The target was phosphoglycolate phosphatase from Nitrosomonadales.

Target sequence: MSNIKNIKGIFFDLDGTLFDTAPELAEAVNQMLVDLNFEELDPLDIKNFIGRGADNLIRKSISLASQSSPEPFFDEGKILFQKHYILNAGLSKPYHDAEDTLKALKIKNIYLGCVTNKPKIFTDKILSQSGLSVLMDIVISGDSLEKMKPDPLQINHGCEALSLKPNQVIMVGDSSNDIEAGYAAGTFVVTVPYGYHHGDSIDSPKVDLAIKNLSELTQVVN

Starting binder: QSSSSSRRLLKALSKLFKAMADALEDEIMRVAQEIQRNQADDDDDDDDDRRRRRARQRELDRELIRLFKMLHRVQGAERDVEREAEAEERRE

The predicted pose of the binder on its target:
């Protein structure tokens, strides 16, 4: 099966791993684009920009819609996106087995973390609105530290804060950013197929296990 | 010693900016909730009530924009302080 042993903690990406956030993100992006006097984008194009941080999402979307440099529009666009997104981010739903899986892992005395490139204000609203916030031992957001995924800094910080060695931790994610960050930190890397791949293959020798549903994690930590 | 005092000051400033950012996030959440309440339908609304709600909505939107701008500035100041703290550590 896998060589995953002696697990004390699991860190989860948020977008495409714990929550299906693409609809609310795409809506906020298109609201921003209309405010800037650009045409709306296909939500599938916007979905491909999710996972590399809010600034990247905003820049890529403006660049695509304007067919030019996003920089003249970026400062205003960021404020408009945030205004729109804060109003609907809490509508995002967790994947069907996320809550039960997290609860089962807590019963097994596994430390739980959320490690996301999403900014803190939106991460906090989504986790709070869903009731999953109380299950997290640590939440590290895209603007919490100097670097975000694929850099291992967030994962290393989480390990230090919880007094865990990286080889006692699983990084669970849906994209190459999660794979690279976990591998570079020295954690086990687990991927989910239902997430946002960004057009990239997640079939990588850096992945220790691919699972179909989050609930499989309860068998992995036994 | 003066290096140690500088590092303590920079750490105190970083802690202050983090607290300010947290307070701004709380206020943003309160304003967002007020926007959601103001958008709720009321079957008894007449034209004057609708005008007042639209005026209130514009006011709340302006406040939300202002708060995000303030949050951006505070977060920038926090990063500047952290960068200066790293520079002080390197000089040691």
């Amino acid at each position: 099966m896998s060589n995953i042993k002696n697990i004390k903690g699991i860190f989860f990406d948020l977008d495409g791993t714990l929550f299906d956030t693409a609809p609310e993100l795409a809506e906020a992006v298109n609201q921003m684009l209309v405010d800037l006097n650009f045409e709306e984008l296909d939500p599938l194009d916007i979905k491909n920009f999710i996972g590399r941080g809010a600034d990247n999402l905003i820049r890529k979307s403006i660049s695509l819609a304007s067919q030019s440099s996003p920089e003249p529009f970026f400062d205003e666009g960021k404020i408009l996106f945030q205004k729109h997104y804060i109003l609907n981010a809490g509508l995002s739903k967790p994947y069907h087995d996320a809550e039960d899986t997290l609860k089962a892992l807590k019963i097994k005395n596994i430390y739980l973390g959320c490690v996301t490139n999403k900014p803190k204000i939106f991460t906090d609203k989504i986790l709070s609105q869903s009731g999953l916030s109380v299950l997290m031992d640590i939440v590290i957001s895209g603007d919490s530290l100097e670097k975000m995924k694929p850099d291992p800094l967030q994962i290393n910080h989480g390990c230090e804060a919880l007094s865990l060695k990286p080889n006692q931790v699983i990084m669970v994610g849906d994209s190459s950013n999660d794979i690279e960050a976990g591998y570079a930190a020295g954690t086990f890397v687990v991927t989910v197929p239902y997430g946002y791949h960004h057009g990239d293959s997640i079939d990588s020798p850096k992945v220790d296990l691919a699972i179909k549903n989050l609930s499989e994690l309860t068998q992995v930590v036994n | 010693q003066s290096s140690s005092s500088s590092r303590r000051l920079l750490k105190a400033l970083s802690k202050l900016f983090k607290a300010m950012a947290d307070a701004l996030e709380d206020e943003i959440m309160r304003v967002a909730q007020e926007i959601q309440r103001n958008q709720a339908d009321d079957d008894d609304d007449d034209d004057d009530d609708r005008r007042r709600r639209r005026a209130r909505q514009r006011e709340l939107d302006r406040e939300l924009i202002r708060l995000f701008k303030m949050l951006h500035r505070v977060q920038g100041a926090e990063r500047d302080v952290e960068r200066e703290a790293e520079a002080e550590e390197r000089r040691e």

Structures and outcomes alike were computed, not measured, with each effect judged by scoring a predicted interface.

The first candidate changed binder aspartate 61 to asparagine and isoleucine 65 to alanine, both in the second helix. Asp61 had grazed target Lys83, while Ile65 had rested against Ile79 and Lys83. Predicted binding was reduced. Asn61 brushed target Lys83 and Leu87, and Ala65 scarcely reached isoleucine's partners, suggesting a cost from lost packing. The starting design remained the baseline.

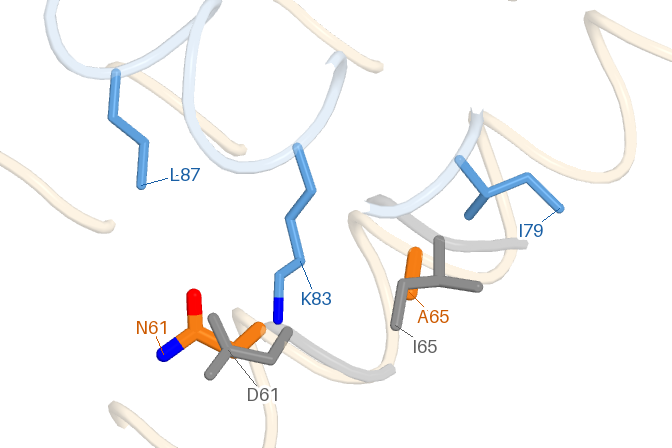
Isoleucine 65 to alanine and aspartate 61 to asparagine, with old side chains gray, new ones orange, and target Ile79, Lys83 and Leu87 blue. Each close-up shows one of several predicted models, with close polar atoms joined by dashes; the description keeps to bonds found in a majority of the models.

Next came isoleucine 28 to tyrosine, in the first helix, with aspartate 61 to tyrosine. Ile28 had leaned on target Ile121, and Asp61 had skimmed Lys83. This candidate scored far below the baseline. It could not be placed confidently on the target, so crowding by either ring was only a possible explanation.

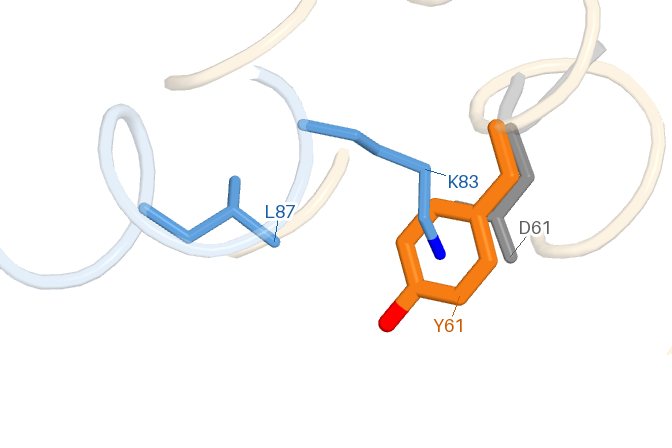
Aspartate 61 to tyrosine, overlaid on the baseline pose beside target Lys83 and Leu87.

The third candidate combined aspartate 41 to glutamine with aspartate 61 to glutamate. Asp41 had no lasting partner, and Asp61 lay just within reach of target Lys83. Predicted binding was essentially unchanged. Gln41 stayed free, while the longer Glu61 formed a salt bridge with target Lys83, perhaps too exposed to water to add much.

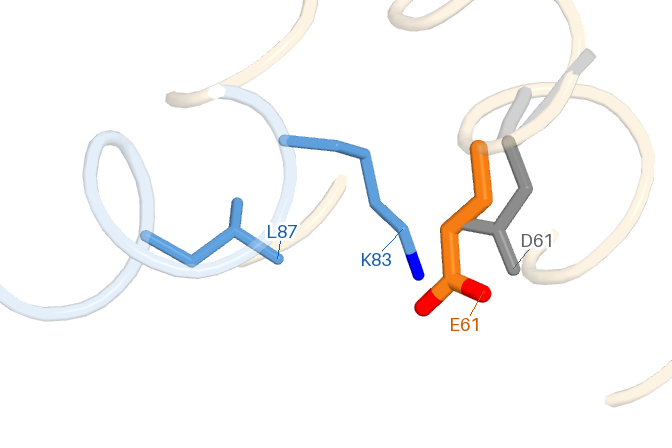
Aspartate 61 to glutamate, near target Lys83 and Leu87.

Glutamate 25 to leucine was then paired with aspartate 61 to phenylalanine, again beside target Lys83. From the first helix, Glu25 had bridged to target Lys120 and touched Ile121, close to the like-charged Asp124. The pair was predicted to be deleterious. Leu25 kept only Ile121, and Phe61 covered target Lys83 and Leu87. Binder His72 gained a hydrogen bond to target Asp75, but Ile65 left target Ile79. The lost salt bridge and packing may have outweighed the gains.

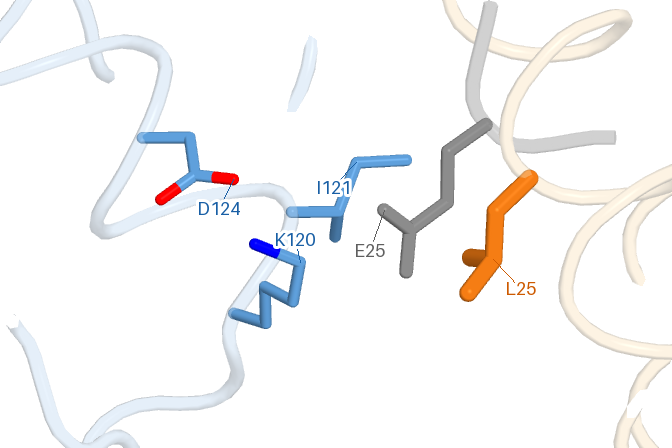
Glutamate 25 to leucine, with target Lys120, Ile121 and Asp124.

The fifth candidate carried glutamate 25 to lysine and isoleucine 28 to phenylalanine. Both original residues had touched target Ile121, and Glu25 had also paired with Lys120. By the score, the result was far inferior, and no reliable pose emerged. An aromatic ring at 28 had now accompanied two large drops, hinting at limited room, although neither candidate isolated it.

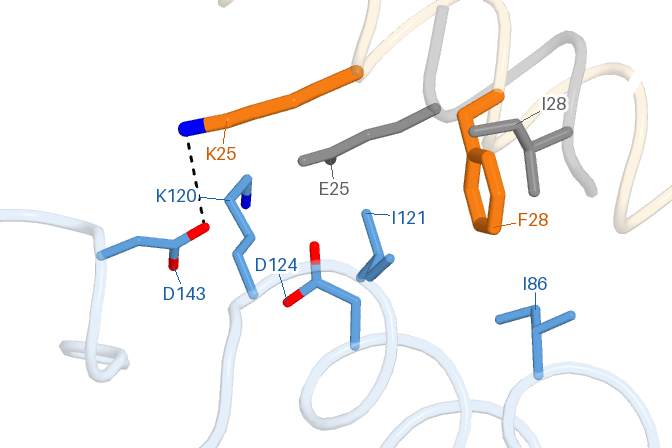
Glutamate 25 to lysine and isoleucine 28 to phenylalanine, among target Ile86, Lys120, Ile121, Asp124 and Asp143.

Isoleucine 28 to leucine and isoleucine 35 to methionine altered first-helix residues that lay against target Ile121 and Leu87, respectively. The candidate scored about level with the baseline. Both contacts survived, and binder Asp61 settled against target Lys83. These sites apparently tolerated other nonaromatic hydrophobic side chains.

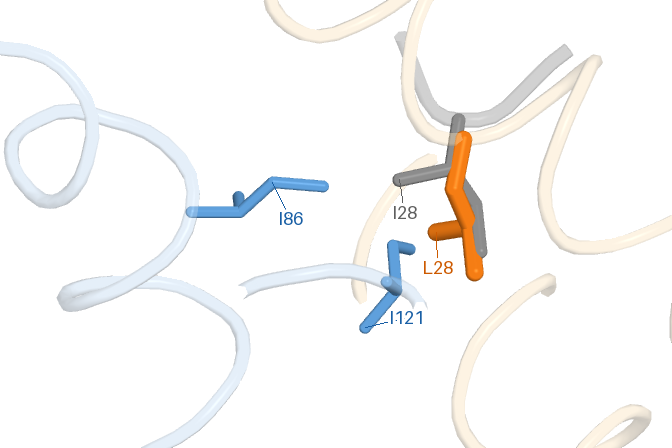
Isoleucine 28 to leucine, beside target Ile86 and Ile121.

The seventh candidate took glutamine 36 to glutamate and glutamate 86 to serine. Gln36 had hydrogen-bonded to the backbone of target Leu87, and binder Glu86 had sat near the negative target Glu146. Together the mutations were predicted to be neutral. Glu36 traded its hydrogen bond for a salt bridge with target Lys125, plausibly an even exchange, while Ser86 found no regular partner.

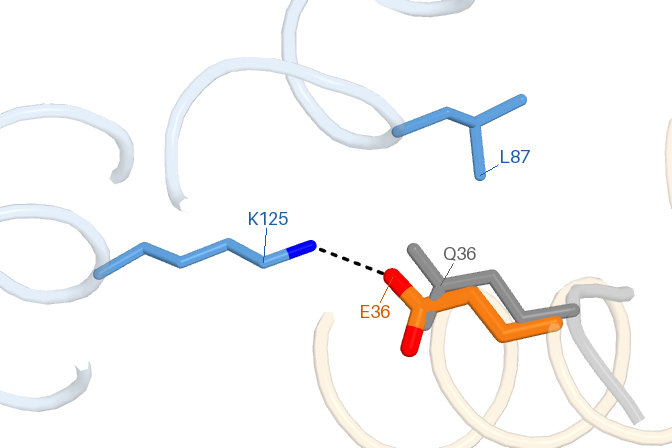
Glutamine 36 to glutamate, with target Leu87 and Lys125.

In the second helix, phenylalanine 68 to valine accompanied glutamine 75 to glutamate. Phe68 had nestled among target Ile79, Gln82, Lys83, Ile86 and Ile121, and Gln75 had hydrogen-bonded to target Asp143. Predicted binding was sharply reduced. Val68 reached only Ile79 and Gln82, and Glu75 brought a like charge toward Asp143. Binder Leu64 picked up target Ile86 and Leu87, while Ile65 lost Ile79. Both the missing ring and the repulsion could have contributed.

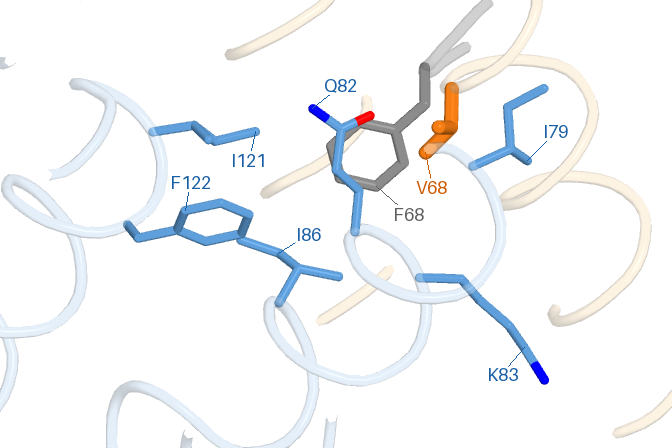
Phenylalanine 68 to valine, among target Ile79, Gln82, Lys83, Ile86, Ile121 and Phe122.

The ninth candidate changed phenylalanine 68 to tyrosine, in that same largely hydrophobic pocket, and glutamate 86 to arginine, near target Glu146. It scored below the baseline. Tyr68 hydrogen-bonded to the backbone of target Gln82 but lost the ring's other partners. New salt bridges, from binder Arg86 to target Glu146 and binder Asp22 to target Lys120, seemingly could not replace that packing.

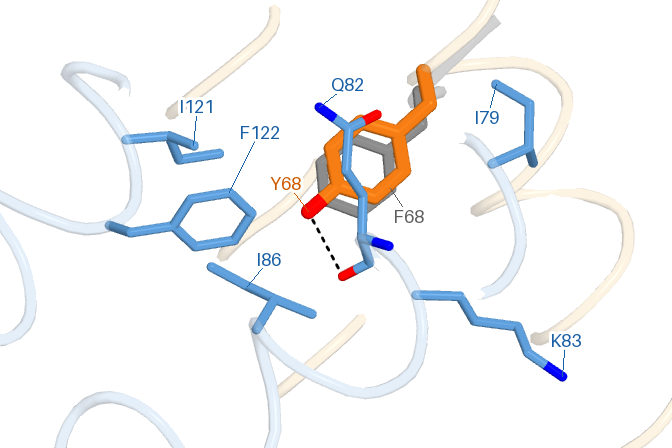
Phenylalanine 68 to tyrosine, among target Ile79, Gln82, Lys83, Ile86, Ile121 and Phe122.

Glutamate 25 to arginine came next, with glutamate 78 to lysine. Glu25 had engaged target Lys120 and Ile121 near Asp124, whereas Glu78 had no consistent contact. Predicted binding was improved, and this became the baseline. Arg25 lay along target Lys120 and Ile121 and formed a salt bridge with Asp143. Binder Lys78 stayed free, while His72 met the target's own Lys78. Arginine's reach and charge probably suited this acidic neighborhood, though the two mutations were not separated.

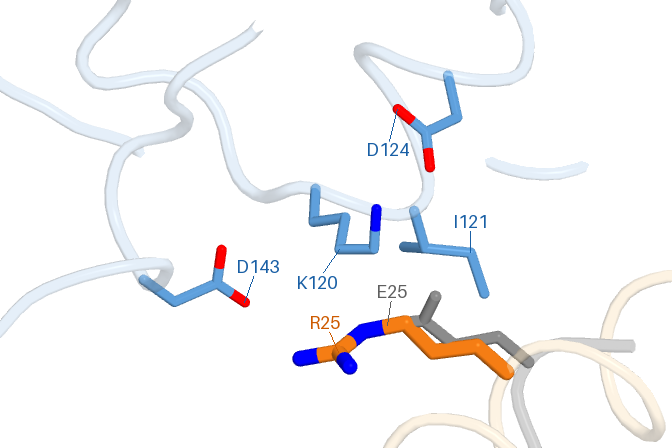
Glutamate 25 to arginine, with target Lys120, Ile121, Asp124 and Asp143.

Onto that baseline went isoleucine 65 to methionine and arginine 79 to histidine. Ile65 had contacted target Ile79 and Lys83, and binder Arg79 had no stable partner. The combination was inferior by the score. Met65 added target Leu80, His79 grazed target Asp143 and Leu145, and binder His72 lost target Lys78. These contacts did not clearly explain the decline.

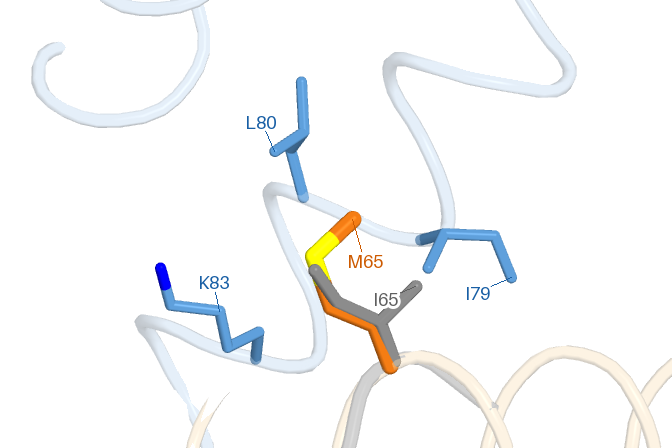
Isoleucine 65 to methionine, against target Ile79, Leu80 and Lys83.

The twelfth candidate joined phenylalanine 68 to glutamate with arginine 83 to asparagine. Phe68 had been surrounded by target Ile79, Gln82, Lys83, Ile86 and Phe122, while binder Arg83 had brushed target Glu146. The mutations were predicted to be strongly deleterious, and the binder's placement became uncertain. Putting a charge into a hydrophobic pocket was the likeliest cause.

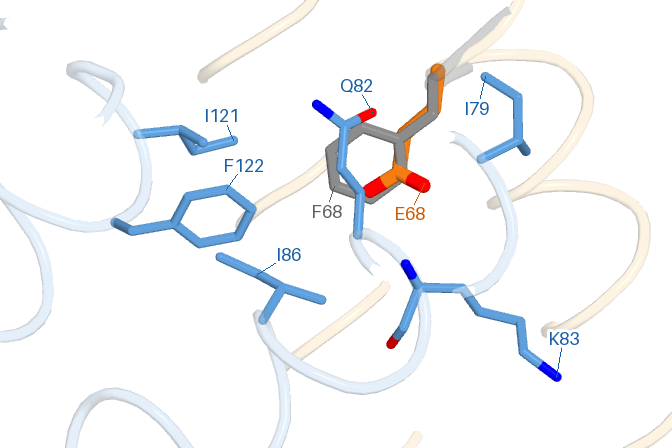
Phenylalanine 68 to glutamate, overlaid on the baseline pose among target Ile79, Gln82, Lys83, Ile86, Ile121 and Phe122.

Glutamine 1 to serine, at the binder's free end, was tried with aspartate 61 to glutamate, where Asp61 had lightly touched target Lys83. The candidate scored roughly even with the baseline. Ser1 remained unengaged, Glu61 bridged to target Lys83, and binder His72 slipped off target Lys78. Again, that salt bridge seemed to offer little.

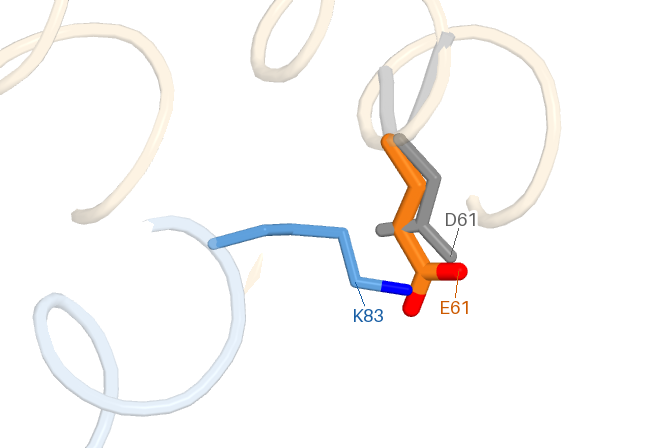
Aspartate 61 to glutamate, beside target Lys83.

The fourteenth candidate combined isoleucine 65 to methionine with histidine 72 to asparagine. Ile65 had lain against target Ile79 and Lys83, and His72 against target Lys78. This design was superior by the score and became the baseline. Met65 again added target Leu80, and Asn72 kept Lys78 while hydrogen-bonding to target Gln82. Binder Glu82 met target Glu146, and Phe68 lost target Ile79. Since Met65 had also appeared in an inferior candidate, the gain may have depended on Asn72, or His79 may earlier have masked a benefit.

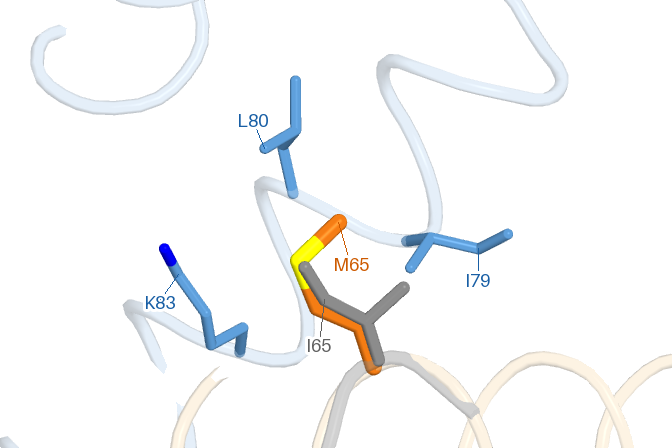
Isoleucine 65 to methionine, with target Ile79, Leu80 and Lys83.

Glutamine 75 to leucine and glutamate 82 to leucine followed. Gln75 had hydrogen-bonded to target Asp143, and Glu82 had pressed against the like-charged target Glu146. Predicted binding was about unchanged. Each leucine retained its predecessor's partner, binder Lys78 hydrogen-bonded to the target backbone at Asp143 and Ser144, and binder Glu86 approached Glu146. Polar gains and losses may have cancelled.

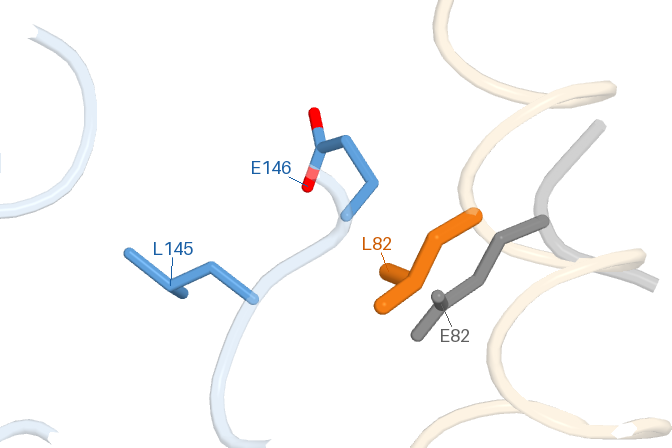
Glutamate 82 to leucine, near target Leu145 and Glu146.

Another candidate changed methionine 29 to tyrosine and glutamate 86 to arginine. Met29, in the first helix, had touched target Ile86 and Lys125, while binder Glu86 lacked a persistent contact. The pair was predicted to be neutral. Tyr29 kept both partners and added target Ile121, including a backbone hydrogen bond, and Arg86 bridged to target Glu146. Possibly offsetting this, binder Arg25 lost its bridge to Asp143, and binder Glu82 left Glu146.

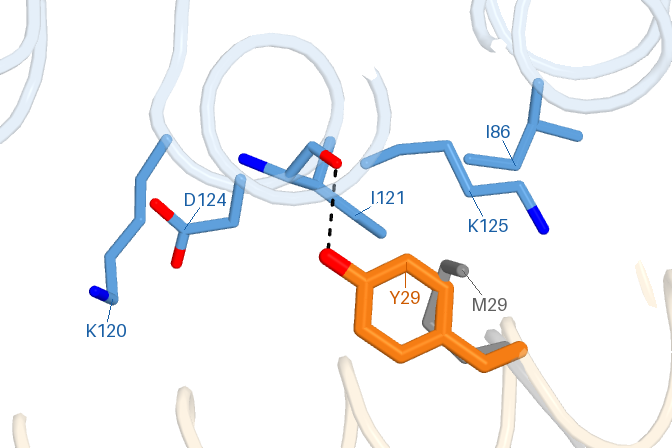
Methionine 29 to tyrosine, among target Ile86, Lys120, Ile121, Asp124 and Lys125.

The best design was therefore the fourteenth candidate, carrying glutamate 25 to arginine, isoleucine 65 to methionine, histidine 72 to asparagine and glutamate 78 to lysine. It scored above the start and had a confidently predicted interface.

Final binder: QSSSSSRRLLKALSKLFKAMADALRDEIMRVAQEIQRNQADDDDDDDDDRRRRRARQRELDRELMRLFKMLNRVQGAKRDVEREAEAEERRE

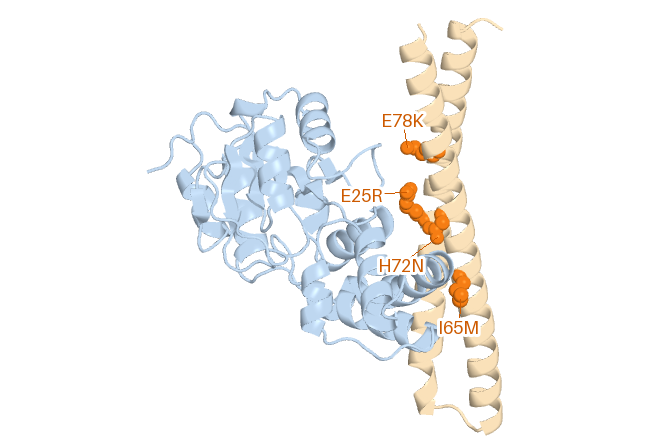
The final complex, with the target pale blue, the binder pale orange and the mutated side chains as orange spheres.

For this target, the predictions favored a hydrophobic center built on binder Phe68, set among target Gln82, Lys83, Ile86, Ile121 and Phe122. Nonpolar side chains at binder positions 28, 29, 32, 35, 64 and 65 supported it. Around that center, the favored combinations included Arg25 reaching target Asp143, and Met65 together with Asn72, which hydrogen-bonded to target Gln82. The predictions disfavored candidates with valine, tyrosine or glutamate at 68, an aromatic ring at 28, or alanine at 65, although each carried a second mutation. Added salt bridges from binder positions 36, 61 and 86 came with no predicted gain.